User: The target is a DUF3077 domain-containing protein from Xanthomonas, possibly just one domain of it.

Target sequence: MQINADSIRENVFFRRLSEAQSAEGSNGIHWSDLPISFGTALQCAHLDHCICGLHGLLELLHANQGACEGGQLGLGDDLTDRLFYASRALTASAKDKLTEMQQRIASASQ

Starting binder: MKKEEIQKKIEILKADLKIAKEFKKKYEELMSEGEEFYKKSKDKGSFNVKFLEIIIDELEENIIALEKIIKNLEKKIKELEKQ

Co-folded model of the target and the binder:
Amino acid sequence: MQINADSIRENVFFRRLSEAQSAEGSNGIHWSDLPISFGTALQCAHLDHCICGLHGLLELLHANQGACEGGQLGLGDDLTDRLFYASRALTASAKDKLTEMQQRIASASQ
Amino acid sequence: MKKEEIQKKIEILKADLKIAKEFKKKYEELMSEGEEFYKKSKDKGSFNVKFLEIIIDELEENIIALEKIIKNLEKKIKELEKQ
Repeated sequence: MQINADSIRENVFFRRLSEAQSAEGSNGIHWSDLPISFGTALQCAHLDHCICGLHGLLELLHANQGACEGGQLGLGDDLTDRLFYASRALTASAKDKLTEMQQRIASASQ
Repeated sequence: MKKEEIQKKIEILKADLKIAKEFKKKYEELMSEGEEFYKKSKDKGSFNVKFLEIIIDELEENIIALEKIIKNLEKKIKELEKQ
């Protein structure tokens, strides 16, 4: 298989990857401009980054599976495993931040 | 606490509540995407099925945490509005 710029764009994996990157690039929200608490703004930015990262990683992994099923060039097993671990790290990071929000809300009640 | 400070706190909490509901929706959409990926992977016998199960379970835990945050915010707003 010859790999060049046009071949990369026509590959299902790289086409879906390009689409996912575009969706992530559209999240230029300035959280500090919203009428919310400063602590909530920081947590919202983190949660938003986790959502965007997870979406991109799942799209990447989904595109890789489609390409491999179609007999096309994809990611190696080692990189695929690392990306799944990254996805897990993002969900765990989001959970940590949500726990912090719960604690902050509980403390404000006292 | 001054009446002005209480009203300001209510407005901040209402904004927080709106944002929490938006995040819950975003995580529900993300989990739905993961579940579709899981079903496709399971039908093909992909080695990725185990990782997808874990990610979906963790997303569900995130959604549950958001539900608790939403309920706590609603309760706190209601309590402050009685003052």

Model: Every structure and binding outcome discussed here is computed rather than measured.

User: What does E to K at position 58, in the binder's second helix, do?

Model: Predicted binding is reduced. The replacement reverses a charge, but neither the start nor this variant is placed reliably on the target, so no contact explains the drop.

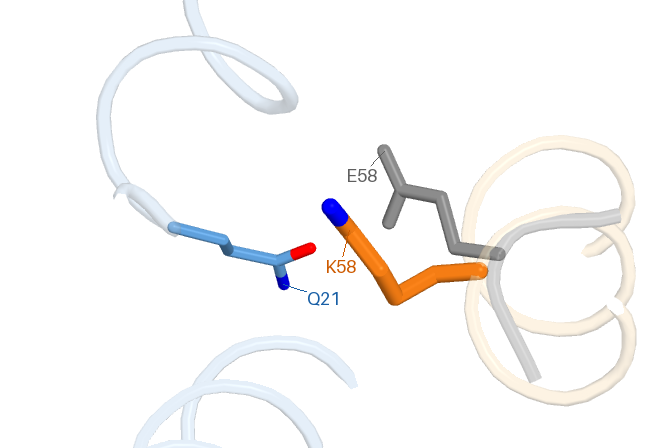
E to K at position 58 near target Q21, with the earlier binder overlaid on the new pose, the old side chain gray, the new one orange and target residues blue. These views use one predicted model apiece and draw its polar contacts as dashes; the text counts only contacts that most of the models share.

User: What about E to Y at position 58, N to L at position 62 and K to H at position 68?

Model: The combination is computed to be unfavorable. It makes the second helix less charged and more hydrophobic, yet the binding mode stays uncertain and no single replacement can be blamed.

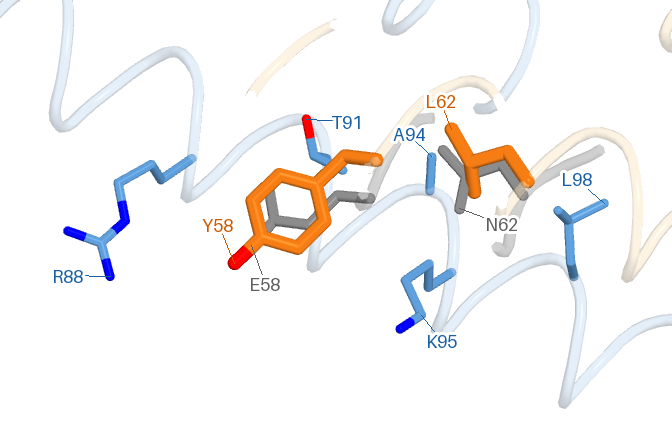
N to L at position 62 and E to Y at position 58, with target R88, T91, A94, K95 and L98.

User: And E to L at position 61, on the same helix?

Model: This is predicted to be neutral. Trading an acid for a nonpolar side chain leaves the binder without a settled position, and the start remains the running best.

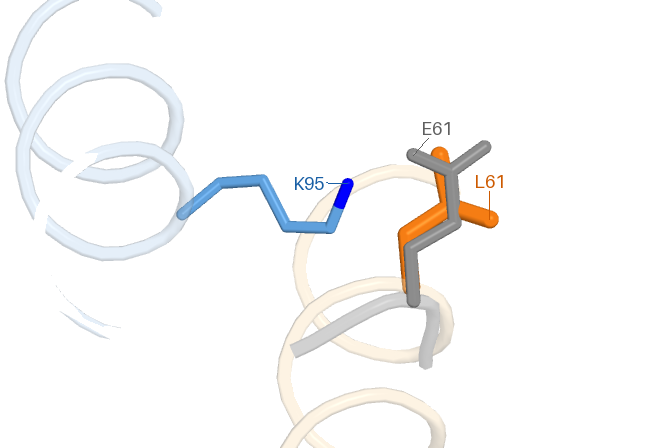
E to L at position 61, with target K95.

User: How does F to W at position 47 fare?

Model: Predicted binding is essentially unchanged. The second helix gets a larger aromatic group, but no dependable interface emerges.

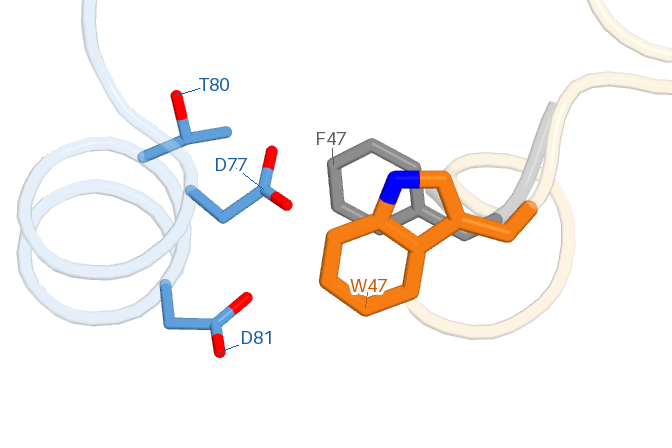
F to W at position 47, with target D77, T80 and D81.

User: Suppose the variant has Y to H at position 27, N to Q at position 48 and K to R at position 68?

Model: Computed binding goes down. A smaller, more polar ring in the first helix comes with two conservative replacements in the second. The docking is too uncertain to suggest a cause.

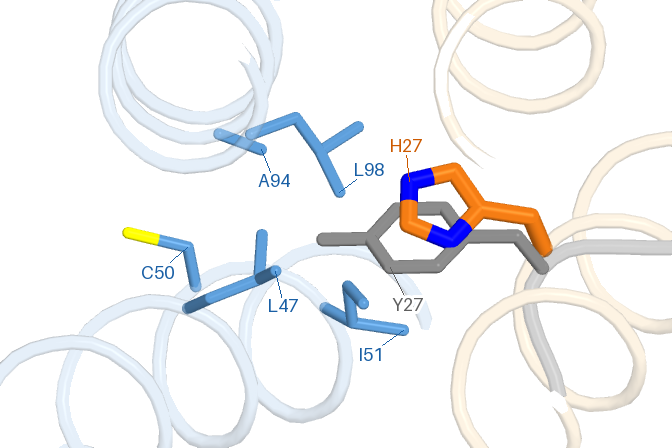
Y to H at position 27, with target L47, C50, I51, A94 and L98.

User: What happens with F to L at position 37, in the first helix?

Model: The predicted effect is neutral. Leucine gives up the ring while staying hydrophobic, though with both designs still unplaced, this says little about what the position needs in a complex.

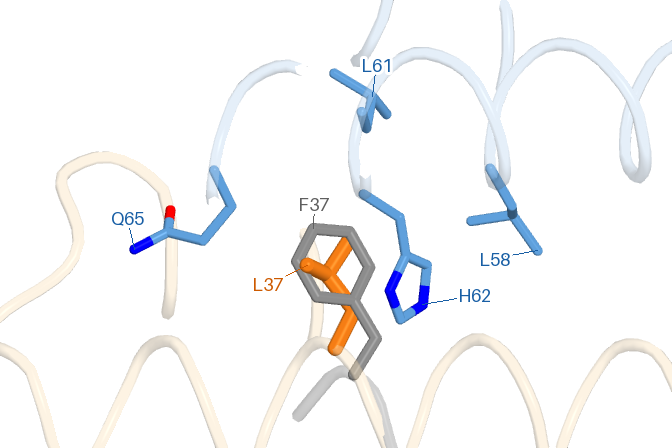
F to L at position 37, with target L58, L61, H62 and Q65.

User: How about I to Q at position 19, E to R at position 61 and L to M at position 66?

Model: Together they are predicted to be deleterious. The first helix loses a hydrophobic side chain and the second has a charge reversed, but there are no trustworthy contacts to compare.

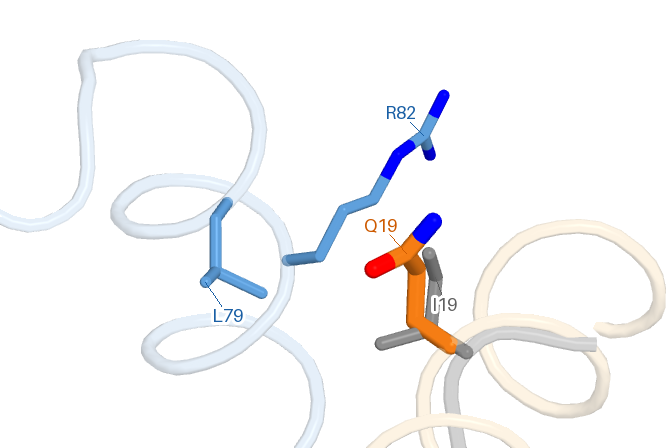
I to Q at position 19 near target L79 and R82, with the earlier binder overlaid on the new pose.

User: What comes of N to F at position 48, L to M at position 66 and I to Y at position 69?

Model: The predicted effect is negative. Extra aromatic rings on the second helix do not anchor the binder, and the reason for the decline is unclear.

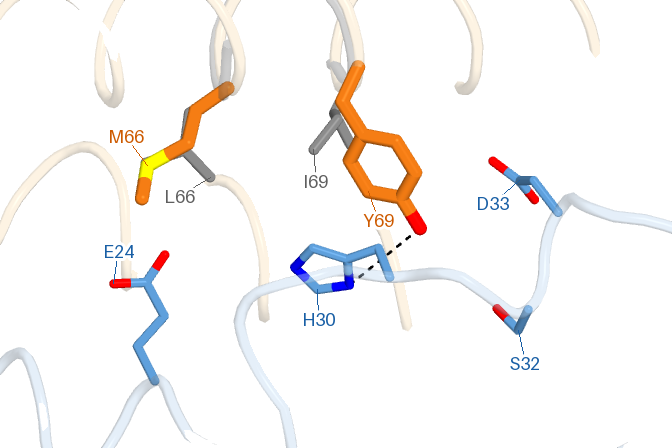
I to Y at position 69 and L to M at position 66 near target E24, H30, S32 and D33, with the earlier binder overlaid on the new pose.

User: And K to W at position 9, K to S at position 44 and I to A at position 54?

Model: Computed binding stays about level. The first helix sheds two positive charges and the second loses some bulk, while the binder's placement remains unresolved.

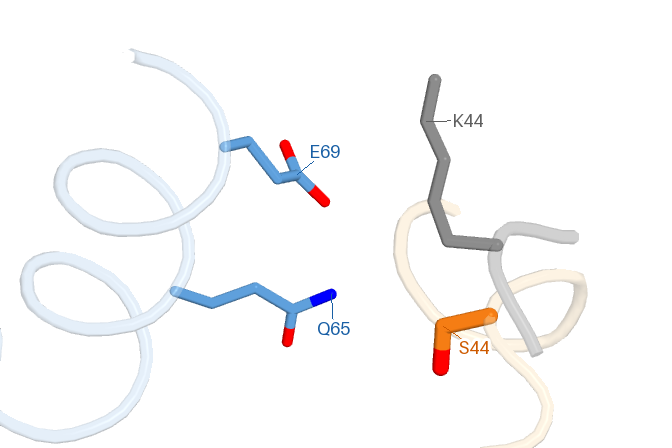
K to S at position 44, with target Q65 and E69.

User: What does I to S at position 69 do?

Model: It is computed to be unfavorable. Serine is smaller, more polar and less suited to a helix than isoleucine, although no reliable structure ties these properties to the result. The start is still the running best.

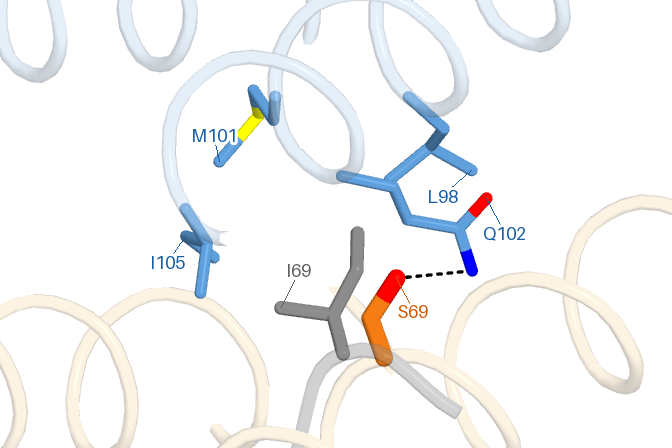
I to S at position 69, with target L98, M101, Q102 and I105.

User: What about K to R at position 40, N to D at position 62 and K to Q at position 68?

Model: Predicted binding is greatly improved, and a well-defined complex appears. In the first helix, binder R40 rests against target H62 and forms a salt bridge with target E69. In the second, binder D62 lies against target K95 and L98, while binder Q68 has no lasting contact.

Arginine's broad charged tip suits a glutamate, and an aspartate is a natural neighbor for a lysine, so these pairings may help fix the orientation. None of the replacements is tested alone, so the credit stays with the set. All three carry forward as the running best.

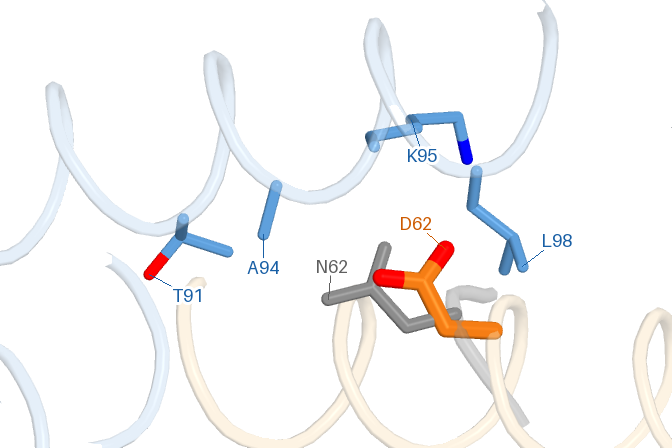
N to D at position 62, with target T91, A94, K95 and L98.

User: On that background, how does K to N at position 44 fare?

Model: Computed binding goes down. Binder K44 lies against target E69, and asparagine keeps that contact and even adds a hydrogen bond. Losing a positive charge beside the glutamate may cost more than the bond returns. The earlier neutral variant with serine here has no defined interface in which to feel that loss.

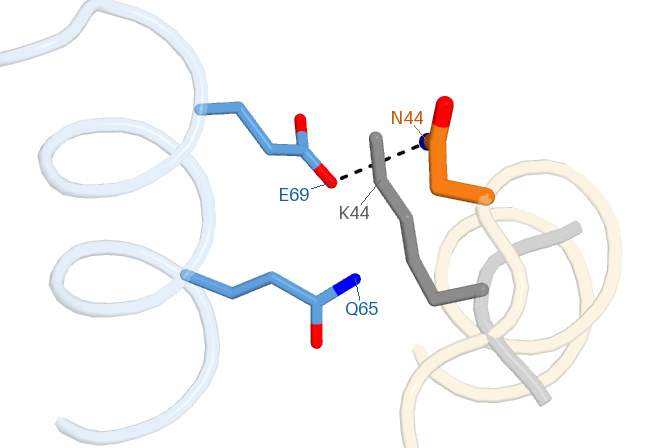
K to N at position 44, with target Q65 and E69.

User: And F to Q at position 37?

Model: This is predicted to be strongly deleterious. In the running best, binder F37 nestles among target L61, H62, Q65 and F84, and with glutamine the complex loses its definition. A polar amide probably cannot replace a ring on this partly hydrophobic patch. Leucine's earlier neutral result comes from an unplaced binder, so whether it could serve here remains open.

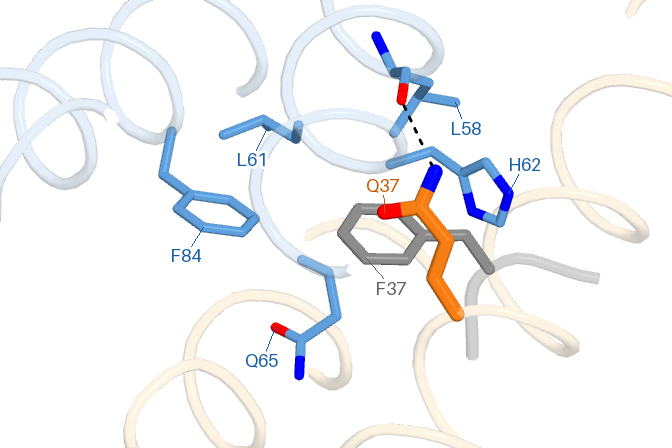
F to Q at position 37, with target L58, L61, H62, Q65 and F84.

User: What is the effect of E to L at position 33, in the first helix?

Model: The predicted effect is positive. Binder E33 touches target H55 but sits close to the like charge of target E59. Leucine keeps the H55 contact and also settles against target L58 and E59, so it plausibly relieves repulsion while covering nonpolar surface. Elsewhere, binder K26 gains a hydrogen bond to target S26, and binder E36 meets target H62. This variant becomes the running best.

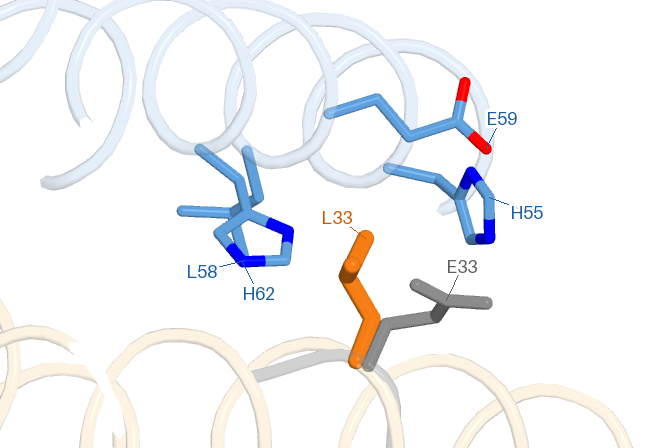
E to L at position 33, with target H55, L58, E59 and H62.

User: How about I to M at position 12, Y to F at position 27 and E to G at position 61?

Model: Predicted binding is sharply reduced. Binder position 12 has no persistent target contact either way. Binder F27 keeps the tyrosine's contacts with target L47 and I51 and adds A94, whereas glycine removes the salt bridge from binder E61 to target K95. Binder L13, K26 and D62 also lose their links to target S109, S26 and K95, respectively.

The missing charge and glycine's tendency to loosen a helix are plausible causes, but neither is isolated. The earlier neutral leucine at position 61 predates a defined complex and cannot settle the question.

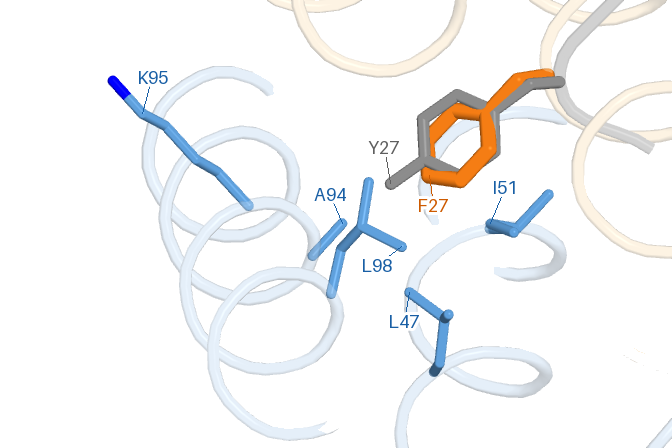
Y to F at position 27, with target L47, I51, A94, K95 and L98.

User: What does E to I at position 11, in the first helix, do?

Model: Predicted binding is about unchanged. The glutamate has no regular partner on the target, while isoleucine reaches target P35 in a loop. Meanwhile, binder K26 loses its hydrogen bond to target S26, binder Y27 leaves target L47, and binder K44 leaves target E69. Gain and losses may cancel, and the replacement is not kept.

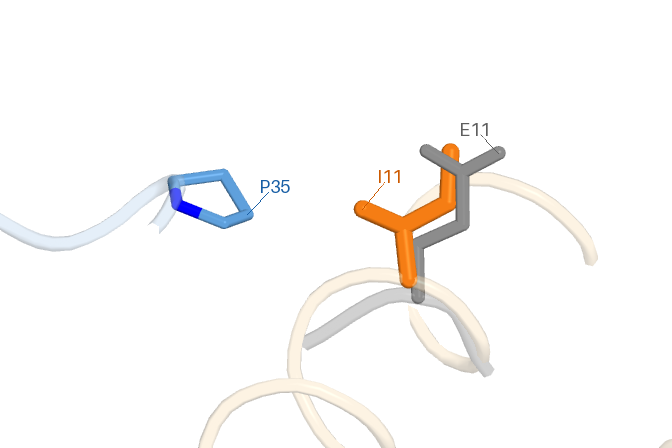
E to I at position 11, with target P35.

User: And I to T at position 19?

Model: Computed binding goes down steeply. Binder I19 fits against target W31, L34, I36 and C44, a hydrophobic cluster where loop meets helix. The smaller, polar threonine only grazes W31, L34, C44 and M101. The salt bridge from binder D16 to target R104 disappears too, as does the contact of binder K18 with target L34. Isoleucine's nonpolar bulk seems to hold this stretch in place.

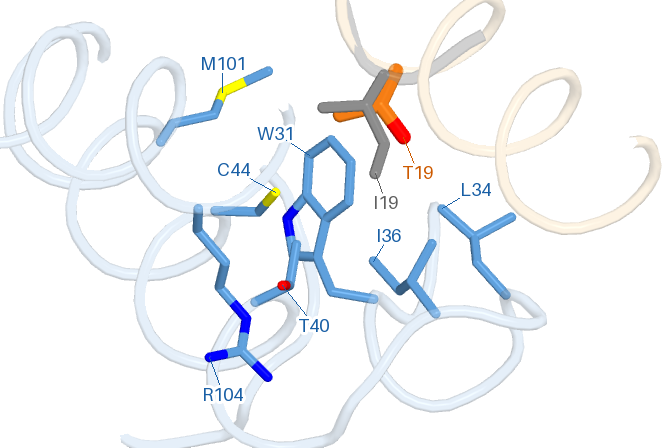
I to T at position 19, with target W31, L34, I36, T40, C44, M101 and R104.

User: What happens with F to K at position 23, L to Y at position 59 and I to T at position 69?

Model: The set is computed to be highly unfavorable, and the binder's placement becomes uncertain again. In the running best, binder F23 sits among target W31, C44, L47, D48, I51 and M101. Binder L59 just brushes target L54, and binder I69 lies on target Q102 and I105. A charge in the largely nonpolar pocket around position 23 is a likely problem, but the bulkier tyrosine or more polar threonine could also contribute.

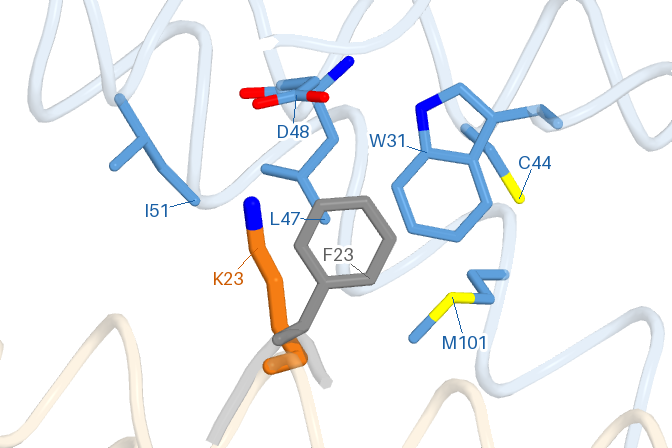
F to K at position 23 with target W31, C44, L47, D48, I51 and M101, the variant overlaid on the earlier design's pose.

User: Which design is best overall?

Model: It combines E to L at position 33, K to R at position 40, N to D at position 62 and K to Q at position 68. Predicted binding is greatly improved over the start, with a confidently modelled interface.

Final binder: MKKEEIQKKIEILKADLKIAKEFKKKYEELMSLGEEFYKRSKDKGSFNVKFLEIIIDELEEDIIALEQIIKNLEKKIKELEKQ

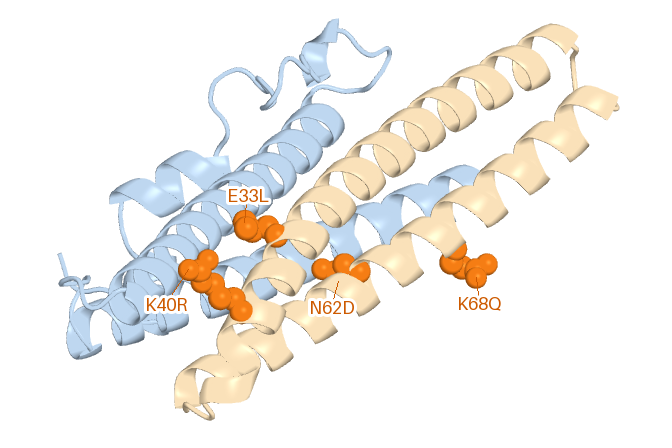
The whole final complex, with the target pale blue, the binder pale orange and side chains that differ from the start as orange spheres.

User: What does this target want from a binder?

Model: The predictions favor a hydrophobic stripe along the binder's first helix: isoleucine at 19 against target W31, L34 and I36, leucine at 33 by target H55 and L58, and phenylalanine at 37 by target L61 and F84. Single replacements support each of these. Binder F23, Y27 and L30 fill out the stripe in the model. On the second helix, binder F51 and I55 cover the region around target F84 and R88, while binder L66, I69 and L73 cover target L98 and I105.

Around this core, the predictions favor complementary charges: binder R40 and K44 toward target E69, binder D16 toward target R104, binder K26 toward target D48, and binder E58, E61 and D62 toward target K95.

They disfavor polar side chains at binder positions 19 and 37, an acid at 33 beside target E59, and asparagine in place of lysine at 44. Lysine at 23 and glycine at 61 also look risky, though each appears only alongside other replacements.